The site on this bacterial HigA family antidote protein, part of an addiction module, poses a problem of mixed chemistry. Aliphatic and aromatic side chains share its helices and loops with glutamates and arginines, so a binder has to deal with grease and charge at once.

The target sequence is: MRIPTHPGLVIKEELQARNMSANQLARELGVPANRISEIIRGRRRVTAETALRLATYYGNSPEFWMRLQMNHDLGRAAAEHGKEIKRGVHKAA

The 92-residue starting minibinder is: NSLFIQLPDKSKLSKKELKKIIESKDDISKKLAFKIIKKAAKAEGYKLKAKDVKKLRAKVQIENGNGALIIRLETKKGKRITLVYDFDLEDQ

All structures and binding outcomes here are computed, not measured. Each variant is made from the best design so far, called the working design. At first this is the starting binder, which the modelling cannot place reliably on the target.

## Positions 1, 5 and 66

With N to Q at position 1, I to N at position 5 and N to Y at position 66, the binder's predicted engagement of the target wanes. Neither version has a dependable pose, so contacts cannot explain why.

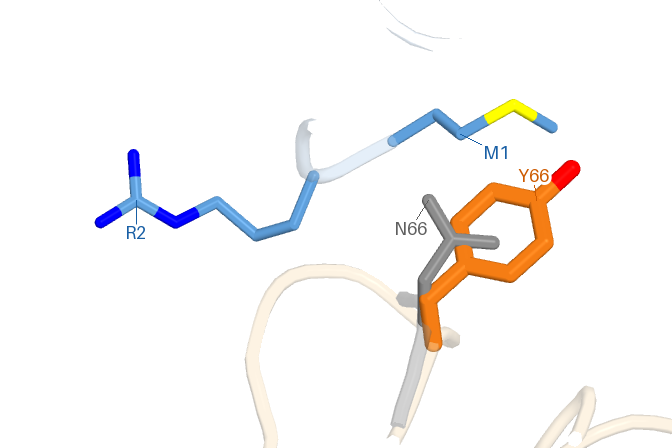
N to Y at position 66 near target M1 and R2, with the old binder overlaid on the new pose (old side chain gray, new orange, target residues blue). These views use one predicted model apiece and draw its polar contacts as dashes; the text goes by what most predictions agree on, which may be fewer bonds.

## Positions 5, 12 and 61

Introduced together, I to L at position 5, K to E at position 12 and Q to D at position 61 roughly conserve predicted affinity. L5, on the first strand, grazes target F64, while E12 and D61 find no lasting partner. The substitutions are not kept.

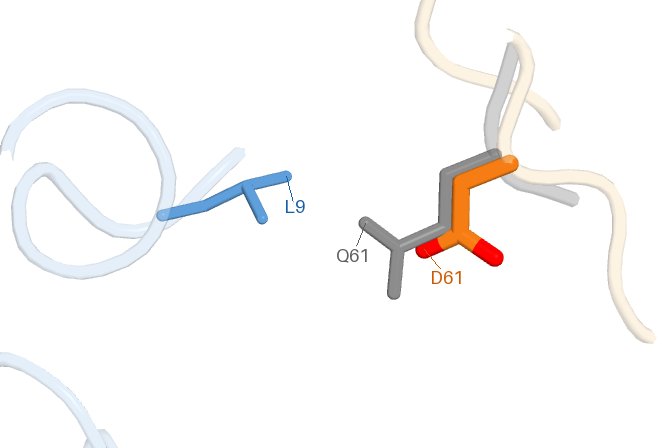
Q to D at position 61, shown with target L9.

## Positions 4 and 70

Two strand substitutions, F to I at position 4 and I to K at position 70, weaken predicted binding. The pose remains uncertain. Both give up hydrophobic surface, which may matter, but no contact confirms it.

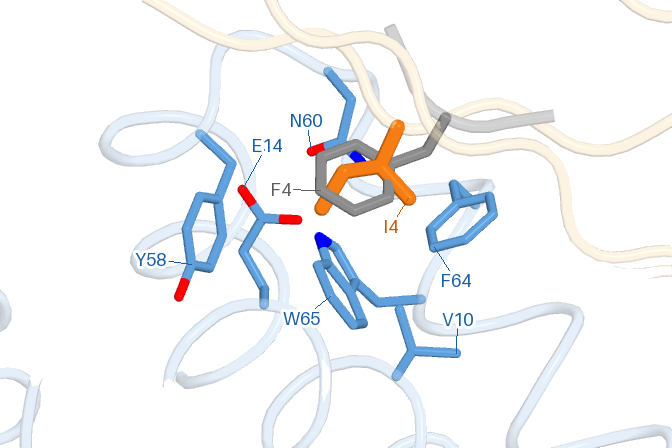
F to I at position 4, with target Y58, F64 and W65.

## Positions 82 and 87

With T to H at position 82 and F to D at position 87, the binder is predicted to perform worse than the working design. Both lie on the fourth strand, and without a reliable placement the cause stays open.

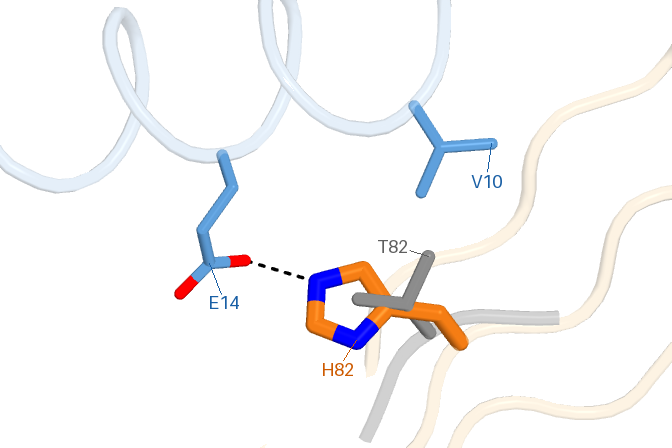
T to H at position 82, with target V10 and E14.

## Positions 4 and 57

The binder is modified through F to Y at position 4 and R to Y at position 57, and its computed affinity falls. The first strand gains a hydroxyl and the second loses a positive charge, but there are no trustworthy contacts to interpret.

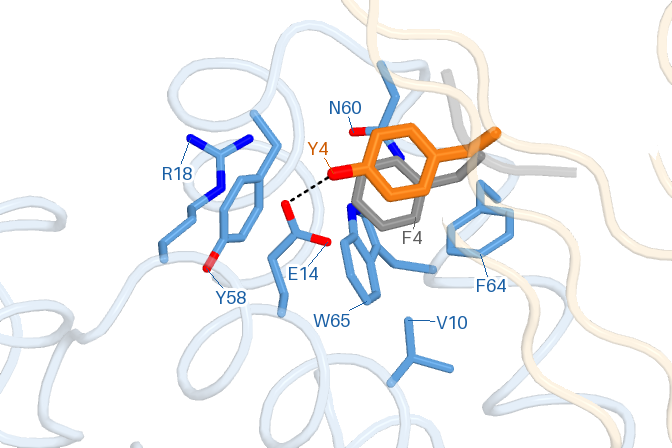
F to Y at position 4, with target E14, Y58, F64 and W65.

## Positions 1 and 82

After N to V at position 1 and T to S at position 82, predicted engagement persists about unchanged. The terminal V1 brushes target Y58 and G59, and S82 hydrogen-bonds to target E14. Serine retains threonine's hydroxyl, which may explain the tolerance. The starting binder remains the working design.

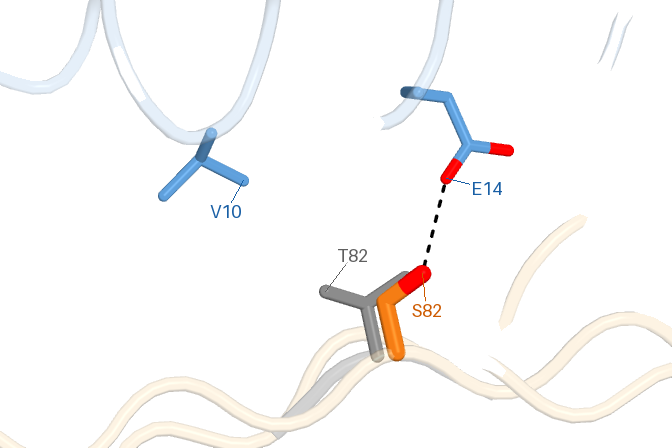
T to S at position 82, with target V10 and E14.

## Positions 2, 4 and 6

Introduced into the first strand, S to R at position 2, F to Y at position 4 and Q to N at position 6 compromise predicted affinity. No clear pose emerges to explain it. Tyrosine at position 4 again accompanies a decline, though again in company.

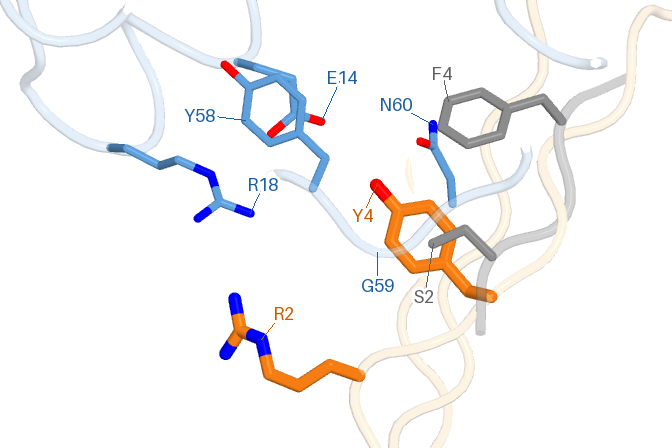
F to Y at position 4 and S to R at position 2 near target E14, R18 and Y58, with the old binder overlaid on the new pose.

## Positions 4, 66 and 84

The strand substitutions F to M at position 4, N to V at position 66 and V to L at position 84 leave predicted binding much as it is. M4 nestles among target E14, Y58, N60, F64 and W65. V66 meets target R2, and L84 lies against target T5 and L68. Flexible methionine seems an acceptable partner for the aromatic cluster, but nothing is carried forward.

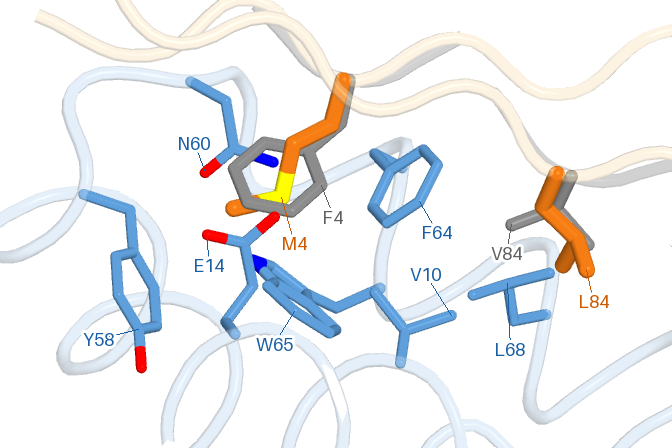
F to M at position 4 and V to L at position 84, with target Y58, F64, W65 and L68.

## Positions 4 and 66

The form with F to I at position 4 and N to E at position 66 is predicted to perform worse than the working design. Its placement is unresolved, so the loss cannot be assigned to the smaller side chain or the added charge.

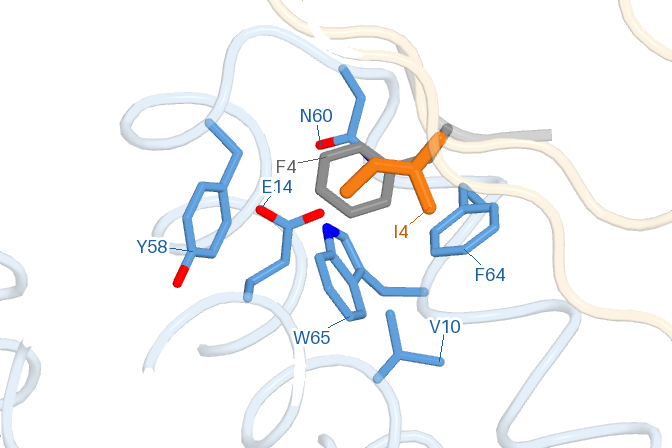
F to I at position 4, with target V10, Y58, F64 and W65.

## Positions 12 and 72

The binder takes K to F at position 12 and R to V at position 72, and its predicted affinity rises sharply. Where the pose was uncertain, V72 on the third strand now rests against target E13 and A17. F12, in a loop, has no consistent target contact.

Arginine might seem the natural neighbor for a glutamate, but compact valine favors strands and may let the sheet sit closer to the target helix. An indirect effect of F12 is also possible. Both substitutions enter the working design.

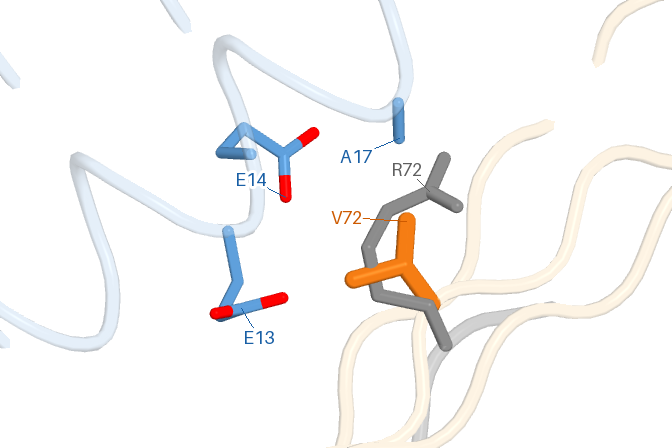
R to V at position 72, with target E13, E14 and A17.

## Positions 4, 66 and 88

With F to L at position 4, N to D at position 66 and D to S at position 88, predicted engagement wanes steeply. F4 reaches target E14, Y58, N60, F64 and W65, whereas L4 retains only N60 and F64. Position 66 still hydrogen-bonds to target R2 but loses target I3, and position 88 lets go of R2.

Elsewhere, binder N64 loses its backbone hydrogen bond to target I3. New salt bridges, from K59 to target E13 and D86 to target R2, apparently fail to make up for the losses. The variant is dropped.

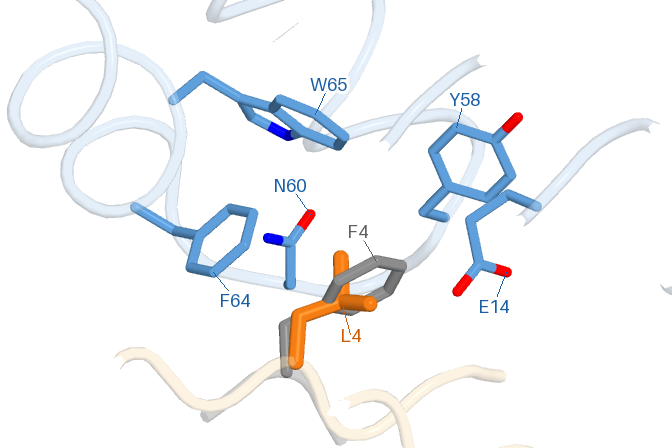
F to L at position 4, with target E14, Y58, N60, F64 and W65.

## Positions 1, 8 and 43

Introduced together, N to G at position 1, P to N at position 8 and A to L at position 43 improve predicted affinity. Position 1 gives up a faint contact with target Y58, loop residue N8 begins to skim target R2 and N71, and position 43 on the second helix stays out of the interface. These contacts do little to explain the gain. All three substitutions are kept.

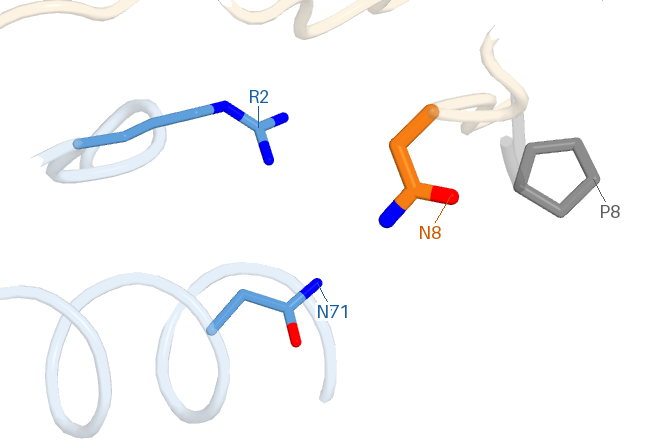
P to N at position 8, with target R2 and N71.

## Positions 4 and 63

Two strand substitutions, F to W at position 4 and E to S at position 63, strengthen predicted binding. W4 has the same target neighbors as F4, and its larger ring plausibly fills the space among them more fully. S63 gives up a glancing contact with target I3.

The gain comes even though binder S2 loses hydrogen bonds to target R18 and Y58, and binder Q6 leaves target F64. Both substitutions are carried forward.

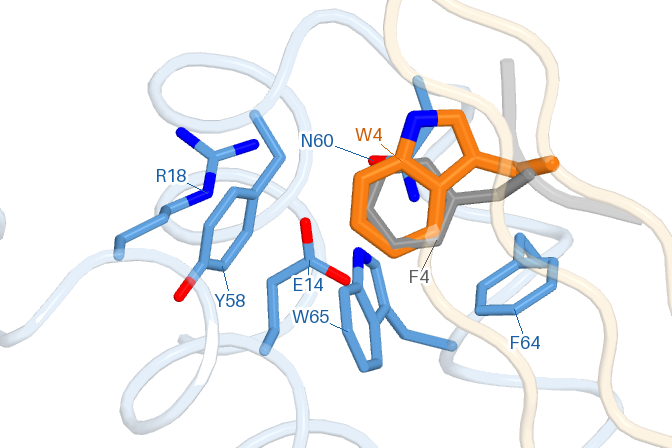
F to W at position 4, with target E14, Y58, N60, F64 and W65.

## Positions 61, 89 and 90

The form with Q to H at position 61, L to E at position 89 and E to K at position 90 is predicted to outperform the working design, and replaces it. On the second strand, H61 preserves glutamine's packing against target L9 and adds a hydrogen bond to target E13. A ring that can do both is a plausible source of the gain.

In the tail, E89 stays free and K90 approaches the like charge of target R2. The hydrogen bond to the backbone of target I3 passes from binder N64 to N66, which releases target R2.

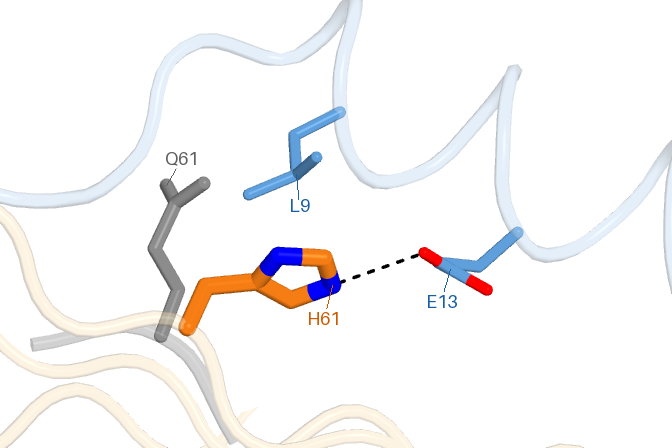
Q to H at position 61, with target L9 and E13.

## Positions 4, 59 and 70

The binder is modified through W to T at position 4, K to A at position 59 and I to R at position 70, and its predicted affinity plunges. The pose becomes unreliable. In the working design, W4 occupies the aromatic cluster, K59 leans on target E13, and I70 covers target L9, V10 and E13. Shrinking the first two while putting charge over a greasy patch probably undermines the interface. None is kept.

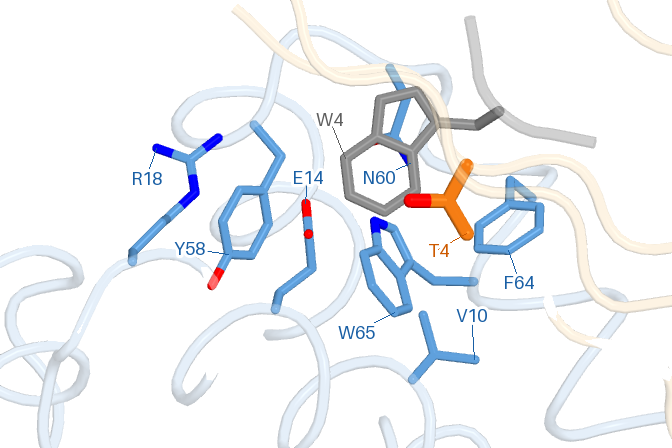
W to T at position 4, with target Y58, F64 and W65.

## Positions 59 and 87

After K to H at position 59 and F to L at position 87, predicted engagement wanes markedly. H59 still lies against target E13 and adds a hydrogen bond to it. Position 87 trades a light touch on target M1 for a backbone hydrogen bond to target R2.

Binder S2 and G65 also gain hydrogen bonds, while N66 loses its bond to target I3 and D86 leaves target P4. The contacts do not account for so large a drop, though losing lysine's charge beside a glutamate may contribute. The variant is set aside.

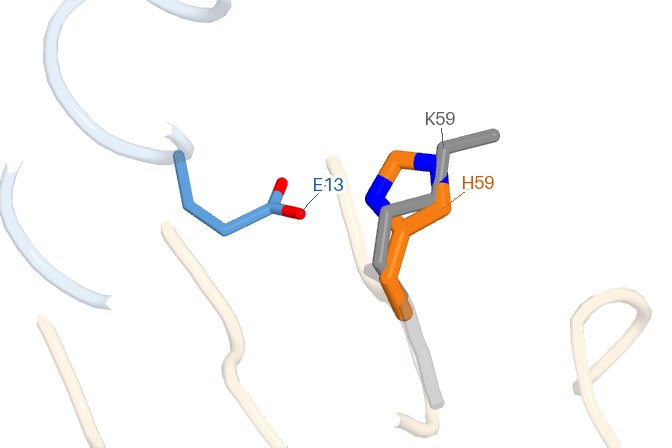
K to H at position 59, with target E13.

## What this target wants

The best design overall is: GSLWIQLNDKSFLSKKELKKIIESKDDISKKLAFKIIKKAAKLEGYKLKAKDVKKLRAKVHISNGNGALIIVLETKKGKRITLVYDFDEKDQ

It carries G1, W4, N8, F12, L43, H61, S63, V72, E89 and K90. Its modelled interface is confident, and it is predicted to bind far better than the start.

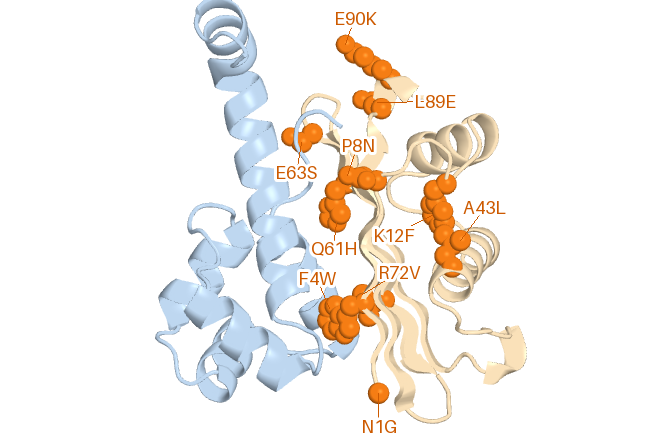
The whole final complex, with the target pale blue, the binder pale orange and side chains that differ from the start as orange spheres.

Because substitutions always come in groups, each positional preference is an inference. The predictions favor a sheet with a large hydrophobic ring at position 4, preferably tryptophan, against target Y58, F64 and W65. They also favor aliphatic side chains on the third strand, with I70 over target L9 and V10, and V72 against target E14 and A17.

Around that packing, the favored design answers the target's acids with basic or hydrogen-bonding side chains. R57 forms a salt bridge with target E13, which K59 and H61 also contact, and the hydroxyl of T82 suits target E14. Polar N66 and D86 hold the target backbone at I3 and T5.

The predictions disfavor variants with isoleucine, leucine, threonine or tyrosine at position 4, a positive charge at 70, an acid at 66, or alanine or histidine at 59. Extra hydrogen bonds and salt bridges are no guarantee of better predicted binding, since they also appear in some of the steepest declines.